# Side-chain substitutions in a minibinder against 5-formyltetrahydrofolate cyclo-ligase

The target is 5-formyltetrahydrofolate cyclo-ligase from Lactobacillaceae.

Target sequence: MQTKSELRIQQKAALARENLMKRKREEKQLYALLFQTPEWQSADSIAVTLSMEFELNTSPIIIKAWEKNKRVLAPKIINHKMIFVEIDSNTRYQTGMLNIKEPLIDNYQAVEQLDLVIVPGLAFTVSGKRLGFGAGYYDRFLEHYAGPTISVALSTQLLDDLPTENHDQTVQRILYAK

Starting binder sequence: SPGRFSPREQERYLIQALILLDRVSQAIHRYGLGSPEARRAIARLERFLQALAKVDPEWVRGLRAFLAGFVR

Every structure and every effect on binding described here is computed rather than measured.

## The first helix and its adjoining loop

The starting binder serves as the template, the best design so far, and the first mutant gives it arginine in place of His29 and methionine in place of Val71. Predicted affinity is essentially unchanged, so the template stays. Arg29 trades a hydrogen bond to target Arg140 for salt bridges with target Asp139 and Asp168, but approaches the like charge of target Lys4. Met71 adds contact with target Ile100, while binder Arg72 loses a backbone hydrogen bond to target Ala135. These effects may cancel.

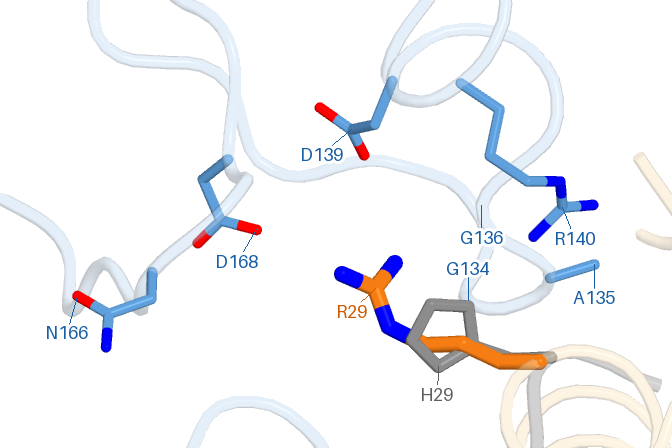
Arginine in place of binder His29 near target Asp139, Arg140 and Asp168, with the old side chain gray, the new one orange and target residues blue. Dashes in these pictures mark polar contacts in a single prediction; only those that persist from model to model count as bonds in the text.

With phenylalanine in place of Leu14 and alanine in place of Ser25, the binder ranks about level with the template, and neither mutation is kept. Leu14 only grazes target Ala16, whereas Phe14 rests on both Ala13 and Ala16. Ala25 retains serine's contact with target Gly134 and adds Ala135. The extra nonpolar contact brings no evident net benefit.

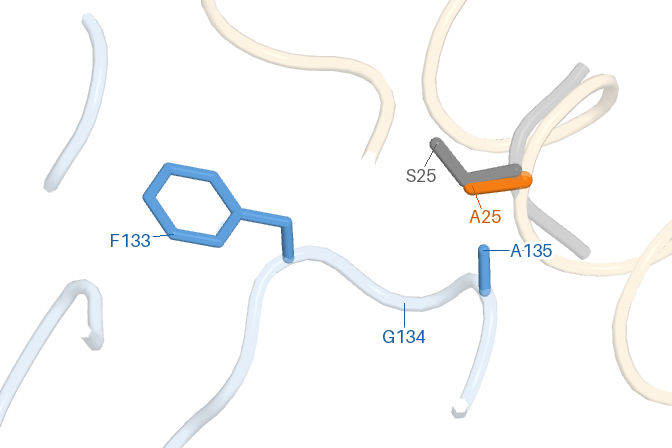
Alanine in place of binder Ser25, beside target Phe133, Gly134 and Ala135.

Aspartate in place of Ser25, together with alanine in place of Leu33, gives a predicted loss. Asp25 forms a salt bridge with target Lys12, but Ala33 reaches only target His80, where leucine also covers Met97. Binder His29 and Arg72 lose hydrogen bonds, although binder Gln26 gains one. The new charge pair apparently cannot repay what is given up.

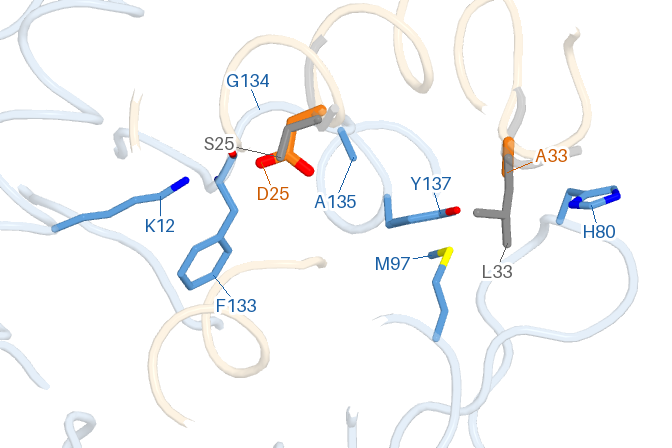
Aspartate in place of binder Ser25 and alanine in place of Leu33, with target Lys12, His80, Met97 and Gly134.

## The first helix and the C-terminal segment

The next mutant carries tyrosine in place of Asp22 and isoleucine in place of Phe66. Predicted affinity falls sharply. In the template, Asp22 hydrogen-bonds to target Ser5 and pairs with target Arg8, while Phe66 lies against target Ala16 and Phe54. The mutant cannot be placed reliably on the target, so removal of the charge and removal of the ring both remain possible causes.

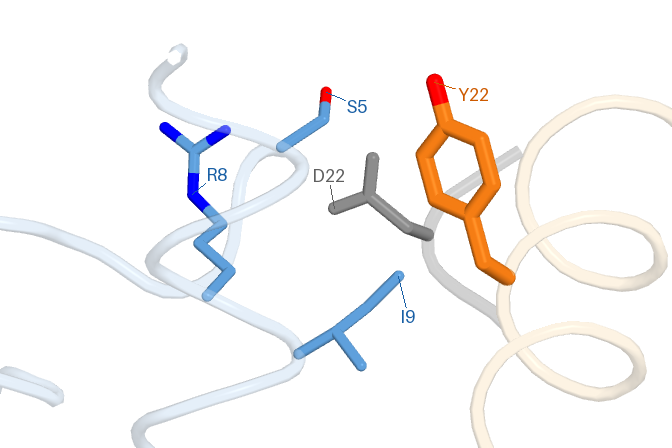
Tyrosine in place of binder Asp22, near target Ser5, Arg8 and Ile9.

A binder with lysine in place of Leu21 and leucine in place of Arg64 ranks far lower. The template's contacts do not explain this: Leu21 merely brushes target Lys12, and Arg64 has no consistent partner on the target. Repulsion between the lysines or a disturbed binder fold is conceivable, but the mutant's modelled complex is too uncertain to tell.

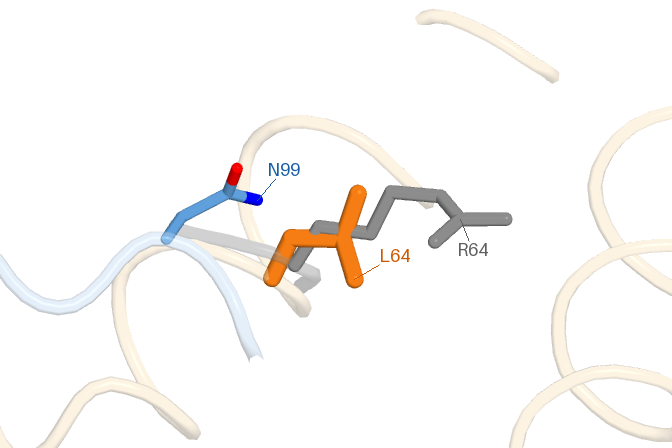
Leucine in place of binder Arg64, superimposed on the template's pose near target Asn99.

Tyrosine in place of Leu18 and glutamine in place of Arg72 are together predicted to destabilize the complex severely. No dependable binding mode emerges. Leu18 normally fits against target Ile9, Lys12 and Ala13, where tyrosine may be too bulky. Arg72 lies on target Phe133 and forms a salt bridge with target Glu55, which neutral glutamine cannot reproduce.

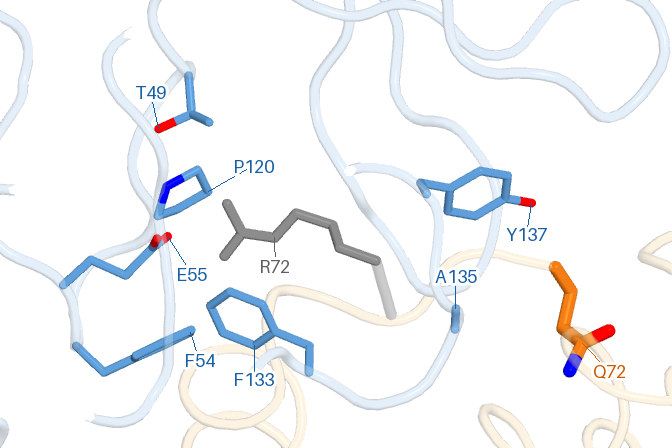
Glutamine in place of binder Arg72, overlaid on the template's pose with target Glu55, Phe133 and Ala135.

Putting isoleucine in place of His29 and glutamate in place of Phe70 brings a large predicted loss, and leaves the binder's position uncertain. Phe70 sits among target Lys12, Phe54, Leu122 and Phe133, a largely nonpolar site where burying a carboxylate is probably costly. Isoleucine also cannot supply histidine's hydrogen bond to target Arg140.

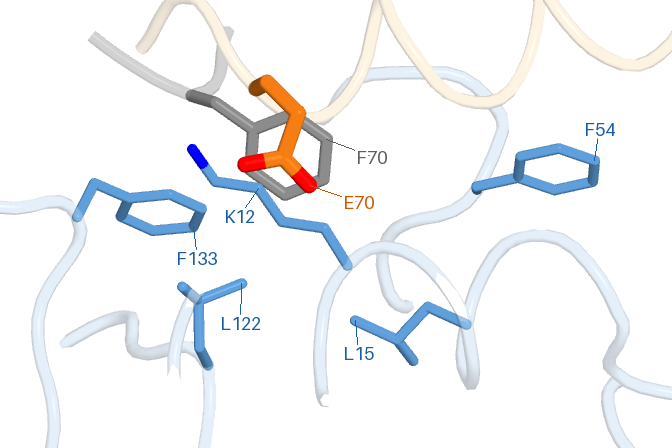
Glutamate in place of binder Phe70, among target Lys12, Phe54, Leu122 and Phe133.

The mutant with phenylalanine in place of Ile28 and tyrosine in place of Leu33 ranks worse. Phe28 keeps contact with target Ala135 but exchanges Tyr137 for Met97. Tyr33 preserves leucine's packing against target His80 and Met97 and makes a backbone hydrogen bond to His80. Binder Arg72, however, loses its backbone bond to target Ala135, so the larger rings may shift how the binder sits.

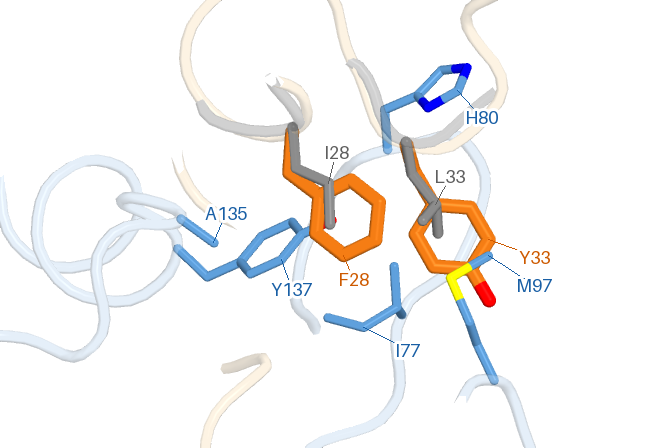
Phenylalanine in place of binder Ile28 and tyrosine in place of Leu33, with target His80, Met97, Ala135 and Tyr137.

When alanine stands in place of Asp22 and tyrosine in place of Phe70, predicted affinity falls steeply. The model offers no trustworthy arrangement of the complex. Alanine lacks the carboxylate that engages target Ser5 and Arg8, and tyrosine would bring a hydroxyl into the nonpolar site around target Phe54 and Leu122. Either mutation could be responsible.

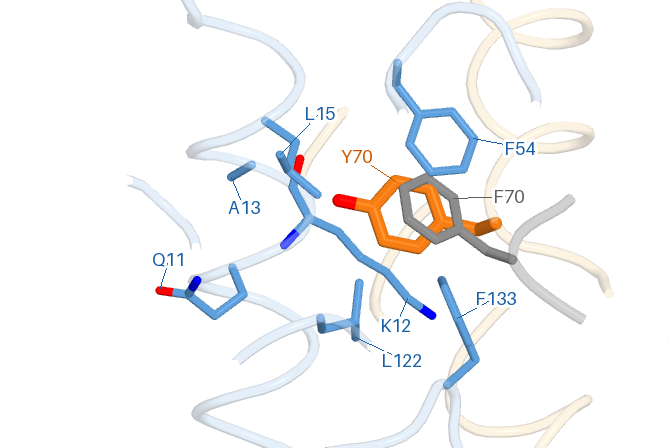
Tyrosine in place of binder Phe70, laid onto the template's pose beside target Lys12, Phe54, Leu122 and Phe133.

Tyrosine in place of Ile15, combined with methionine in place of Phe70, gives a predicted gain, and this mutant becomes the template. Ile15 scarcely reaches target Ala13, but Tyr15 lies against both Ile9 and Ala13. Met70 keeps contact with target Lys12 and Phe54, gives up Leu122 and Phe133, and adds a backbone hydrogen bond to Lys12. Binder Ser25 gains a hydrogen bond to the backbone of target Phe133, while binder His29 loses its bond to target Arg140. Broader helix packing, a more adaptable side chain in the tail, or both may account for the gain.

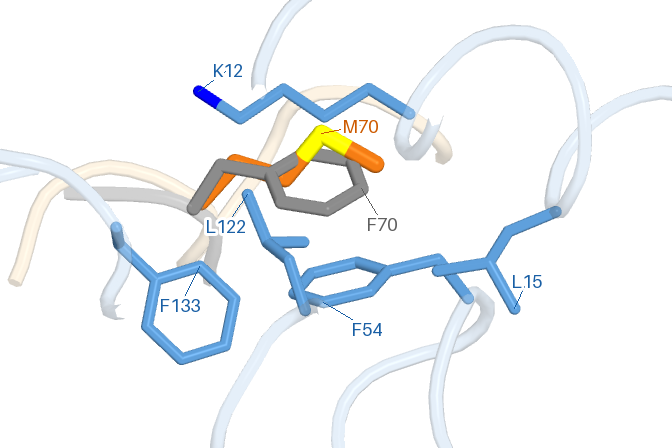
Methionine in place of binder Phe70, with target Lys12, Phe54, Leu122 and Phe133.

## Contacts with the target's loops

On the template carrying Tyr15 and Met70, methionine in place of Gly69 and phenylalanine in place of Arg72 are predicted to destabilize the complex. Met69 settles against target Leu98, which glycine only skims, and Phe72 finds a hydrophobic patch that includes target Pro75, Ile77 and Met82. Gone are arginine's salt bridge with target Glu55 and its backbone hydrogen bonds to target Gly134, Ala135 and Gly136. Nonpolar packing seems a poor substitute for this polar network.

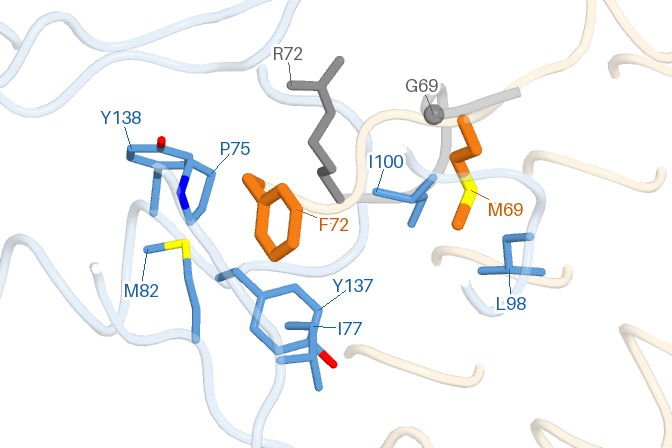
Methionine in place of binder Gly69 and phenylalanine in place of Arg72, with target Pro75, Ile77, Met82 and Leu98.

Another mutant has tyrosine in place of Ser25 and asparagine in place of Ala68. It ranks far worse, with no well-defined binding geometry. Ser25 lies close against target Phe133 and Gly134, probably leaving little room for a ring. Ala68 makes only glancing contact with target Met52, Phe54 and Asn99, but asparagine may also contribute to the loss.

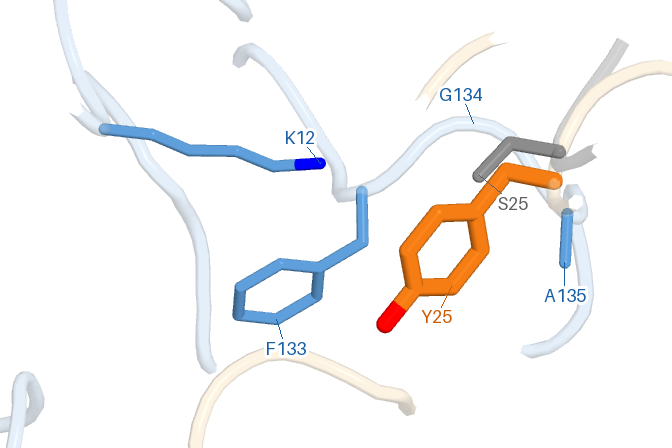
Tyrosine in place of binder Ser25, near target Lys12, Phe133, Gly134 and Ala135.

With glutamine in place of Gly34 and glutamate in place of Gly69, the predicted loss is large. Gly34 lightly touches target His80, and Gln34 finds no lasting partner. Glu69 packs along target Met52, Glu53 and Phe54 and hydrogen-bonds to that loop's backbone, but brings its charge close to that of Glu53. Repulsion may outweigh the added contacts, and either binder loop may need the conformational freedom of glycine.

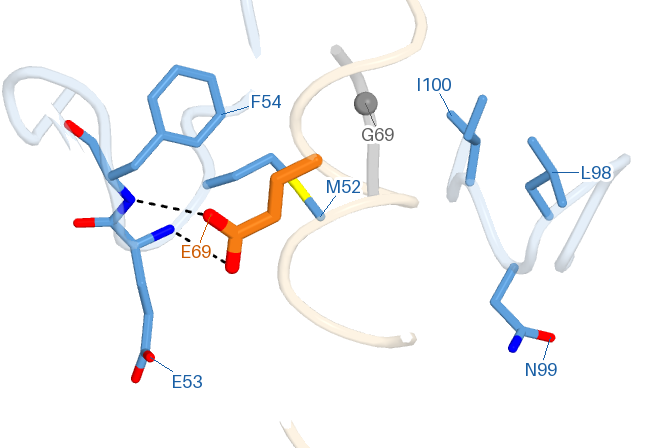
Glutamate in place of binder Gly69, beside target Met52, Glu53 and Phe54.

## Contacts with the target's N-terminal helix

Tyrosine in place of Asp22 and phenylalanine in place of Met70 make predicted affinity fall sharply, and no reliable complex is obtained. Phenylalanine simply restores a residue that the starting binder accommodates. Suspicion therefore rests mainly on Tyr22, which removes the salt bridge to target Arg8 and may crowd target Ser5 and Ile9.

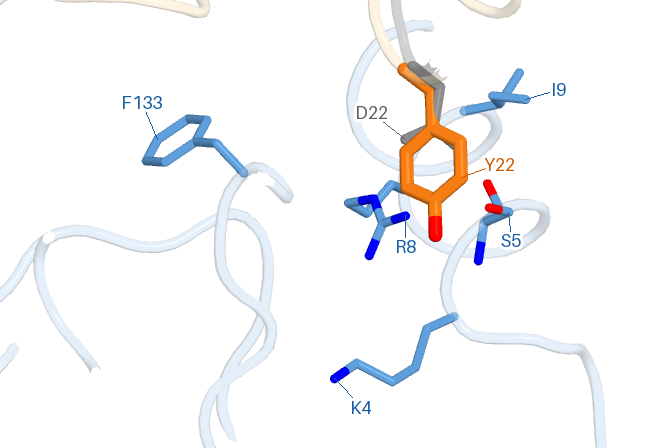
Tyrosine in place of binder Asp22, superimposed on the template's pose with target Ser5, Arg8 and Ile9.

Glutamate in place of Asp22 and alanine in place of Ser25 are predicted to stabilize the complex, and both pass into the template. Glu22 preserves the hydrogen bond to target Ser5, the packing against Ile9 and the salt bridge with Arg8. Ala25 stays against target Gly134 but gives up serine's hydrogen bond, and binder Ile19 loses contact with target Ile9. The contacts alone do not explain the gain. Since Ala25 also appears in an earlier mutant with no net effect, glutamate's longer reach may help, although neither mutation is tested alone.

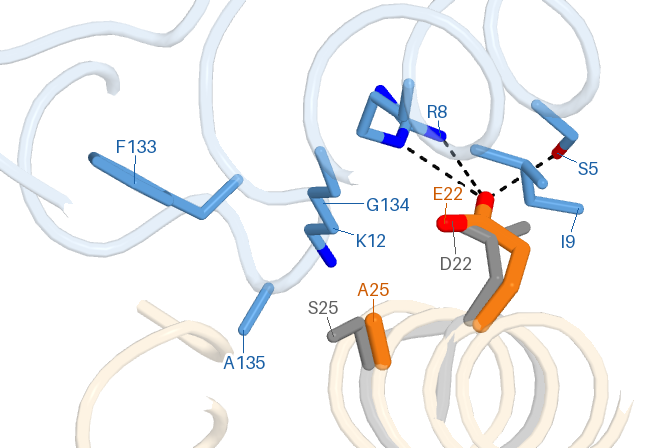
Glutamate in place of binder Asp22 and alanine in place of Ser25, with target Ser5, Arg8, Phe133 and Gly134.

A mutant with aspartate in place of Glu11 and isoleucine in place of Tyr15 ranks about the same, so the template is retained. Asp11 maintains the salt bridge with target Arg17. Ile15 makes only faint contact, whereas Tyr15 in this template packs against target Ile9 and Ala13 and hydrogen-bonds to Arg17. Tyrosine thus appears dispensable here, which hints, without proving, that Met70 matters more in the gain the two bring together.

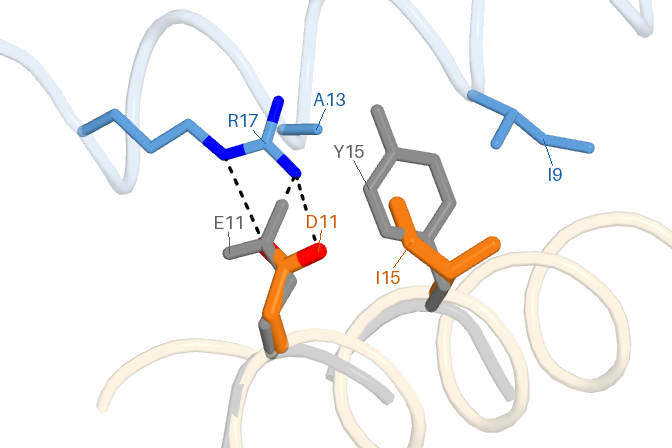
Isoleucine in place of binder Tyr15 and aspartate in place of Glu11, near target Ile9, Ala13 and Arg17.

## The interface as a whole

The best design carries Tyr15, Glu22, Ala25 and Met70. It ranks far higher than the starting binder, and its interface is predicted with confidence.

Final binder sequence: SPGRFSPREQERYLYQALILLERVAQAIHRYGLGSPEARRAIARLERFLQALAKVDPEWVRGLRAFLAGMVR

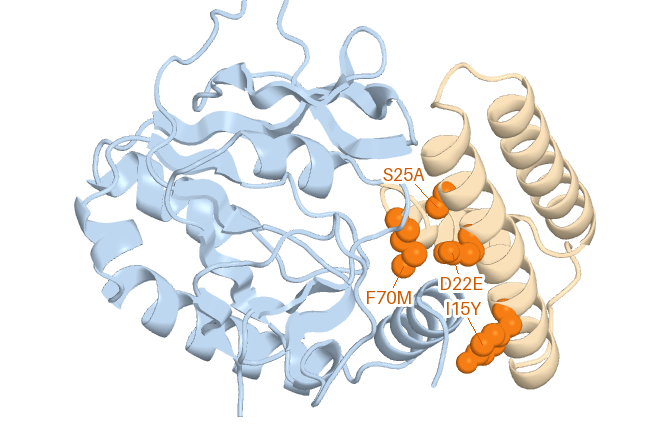
The whole final complex, with the target pale blue, the binder pale orange and the side chains that differ from the start as orange spheres.

Along the binder's first helix, the predictions favor acidic residues facing the target's arginines: position 22 against target Arg8, with glutamate in the best design, and either glutamate or aspartate at 11 against target Arg17. Between them, binder Leu18 supplies nonpolar packing, and position 15 accepts tyrosine or isoleucine. A small, uncharged residue at 25 suits the close approach to target Gly134, while binder Ile28 and Leu33 provide aliphatic contacts around target Ala135, His80 and Met97.

Toward the binder's C terminus, the favored pattern is Phe66 and a flexible, nonpolar Met70 against target Phe54, glycine at 69, and Arg72 linking target Glu55 with the backbone around target Ala135.

Because the mutations come in pairs, the cautions are inferences. The predictions argue against removing the charge at binder position 22 or 72, placing aromatic rings at 18, 25, 28 or 33, and introducing acids at 25, 69 or 70. They also favor leaving binder Leu21, Gly34 and Arg64 alone, even though these residues make little contact with the target.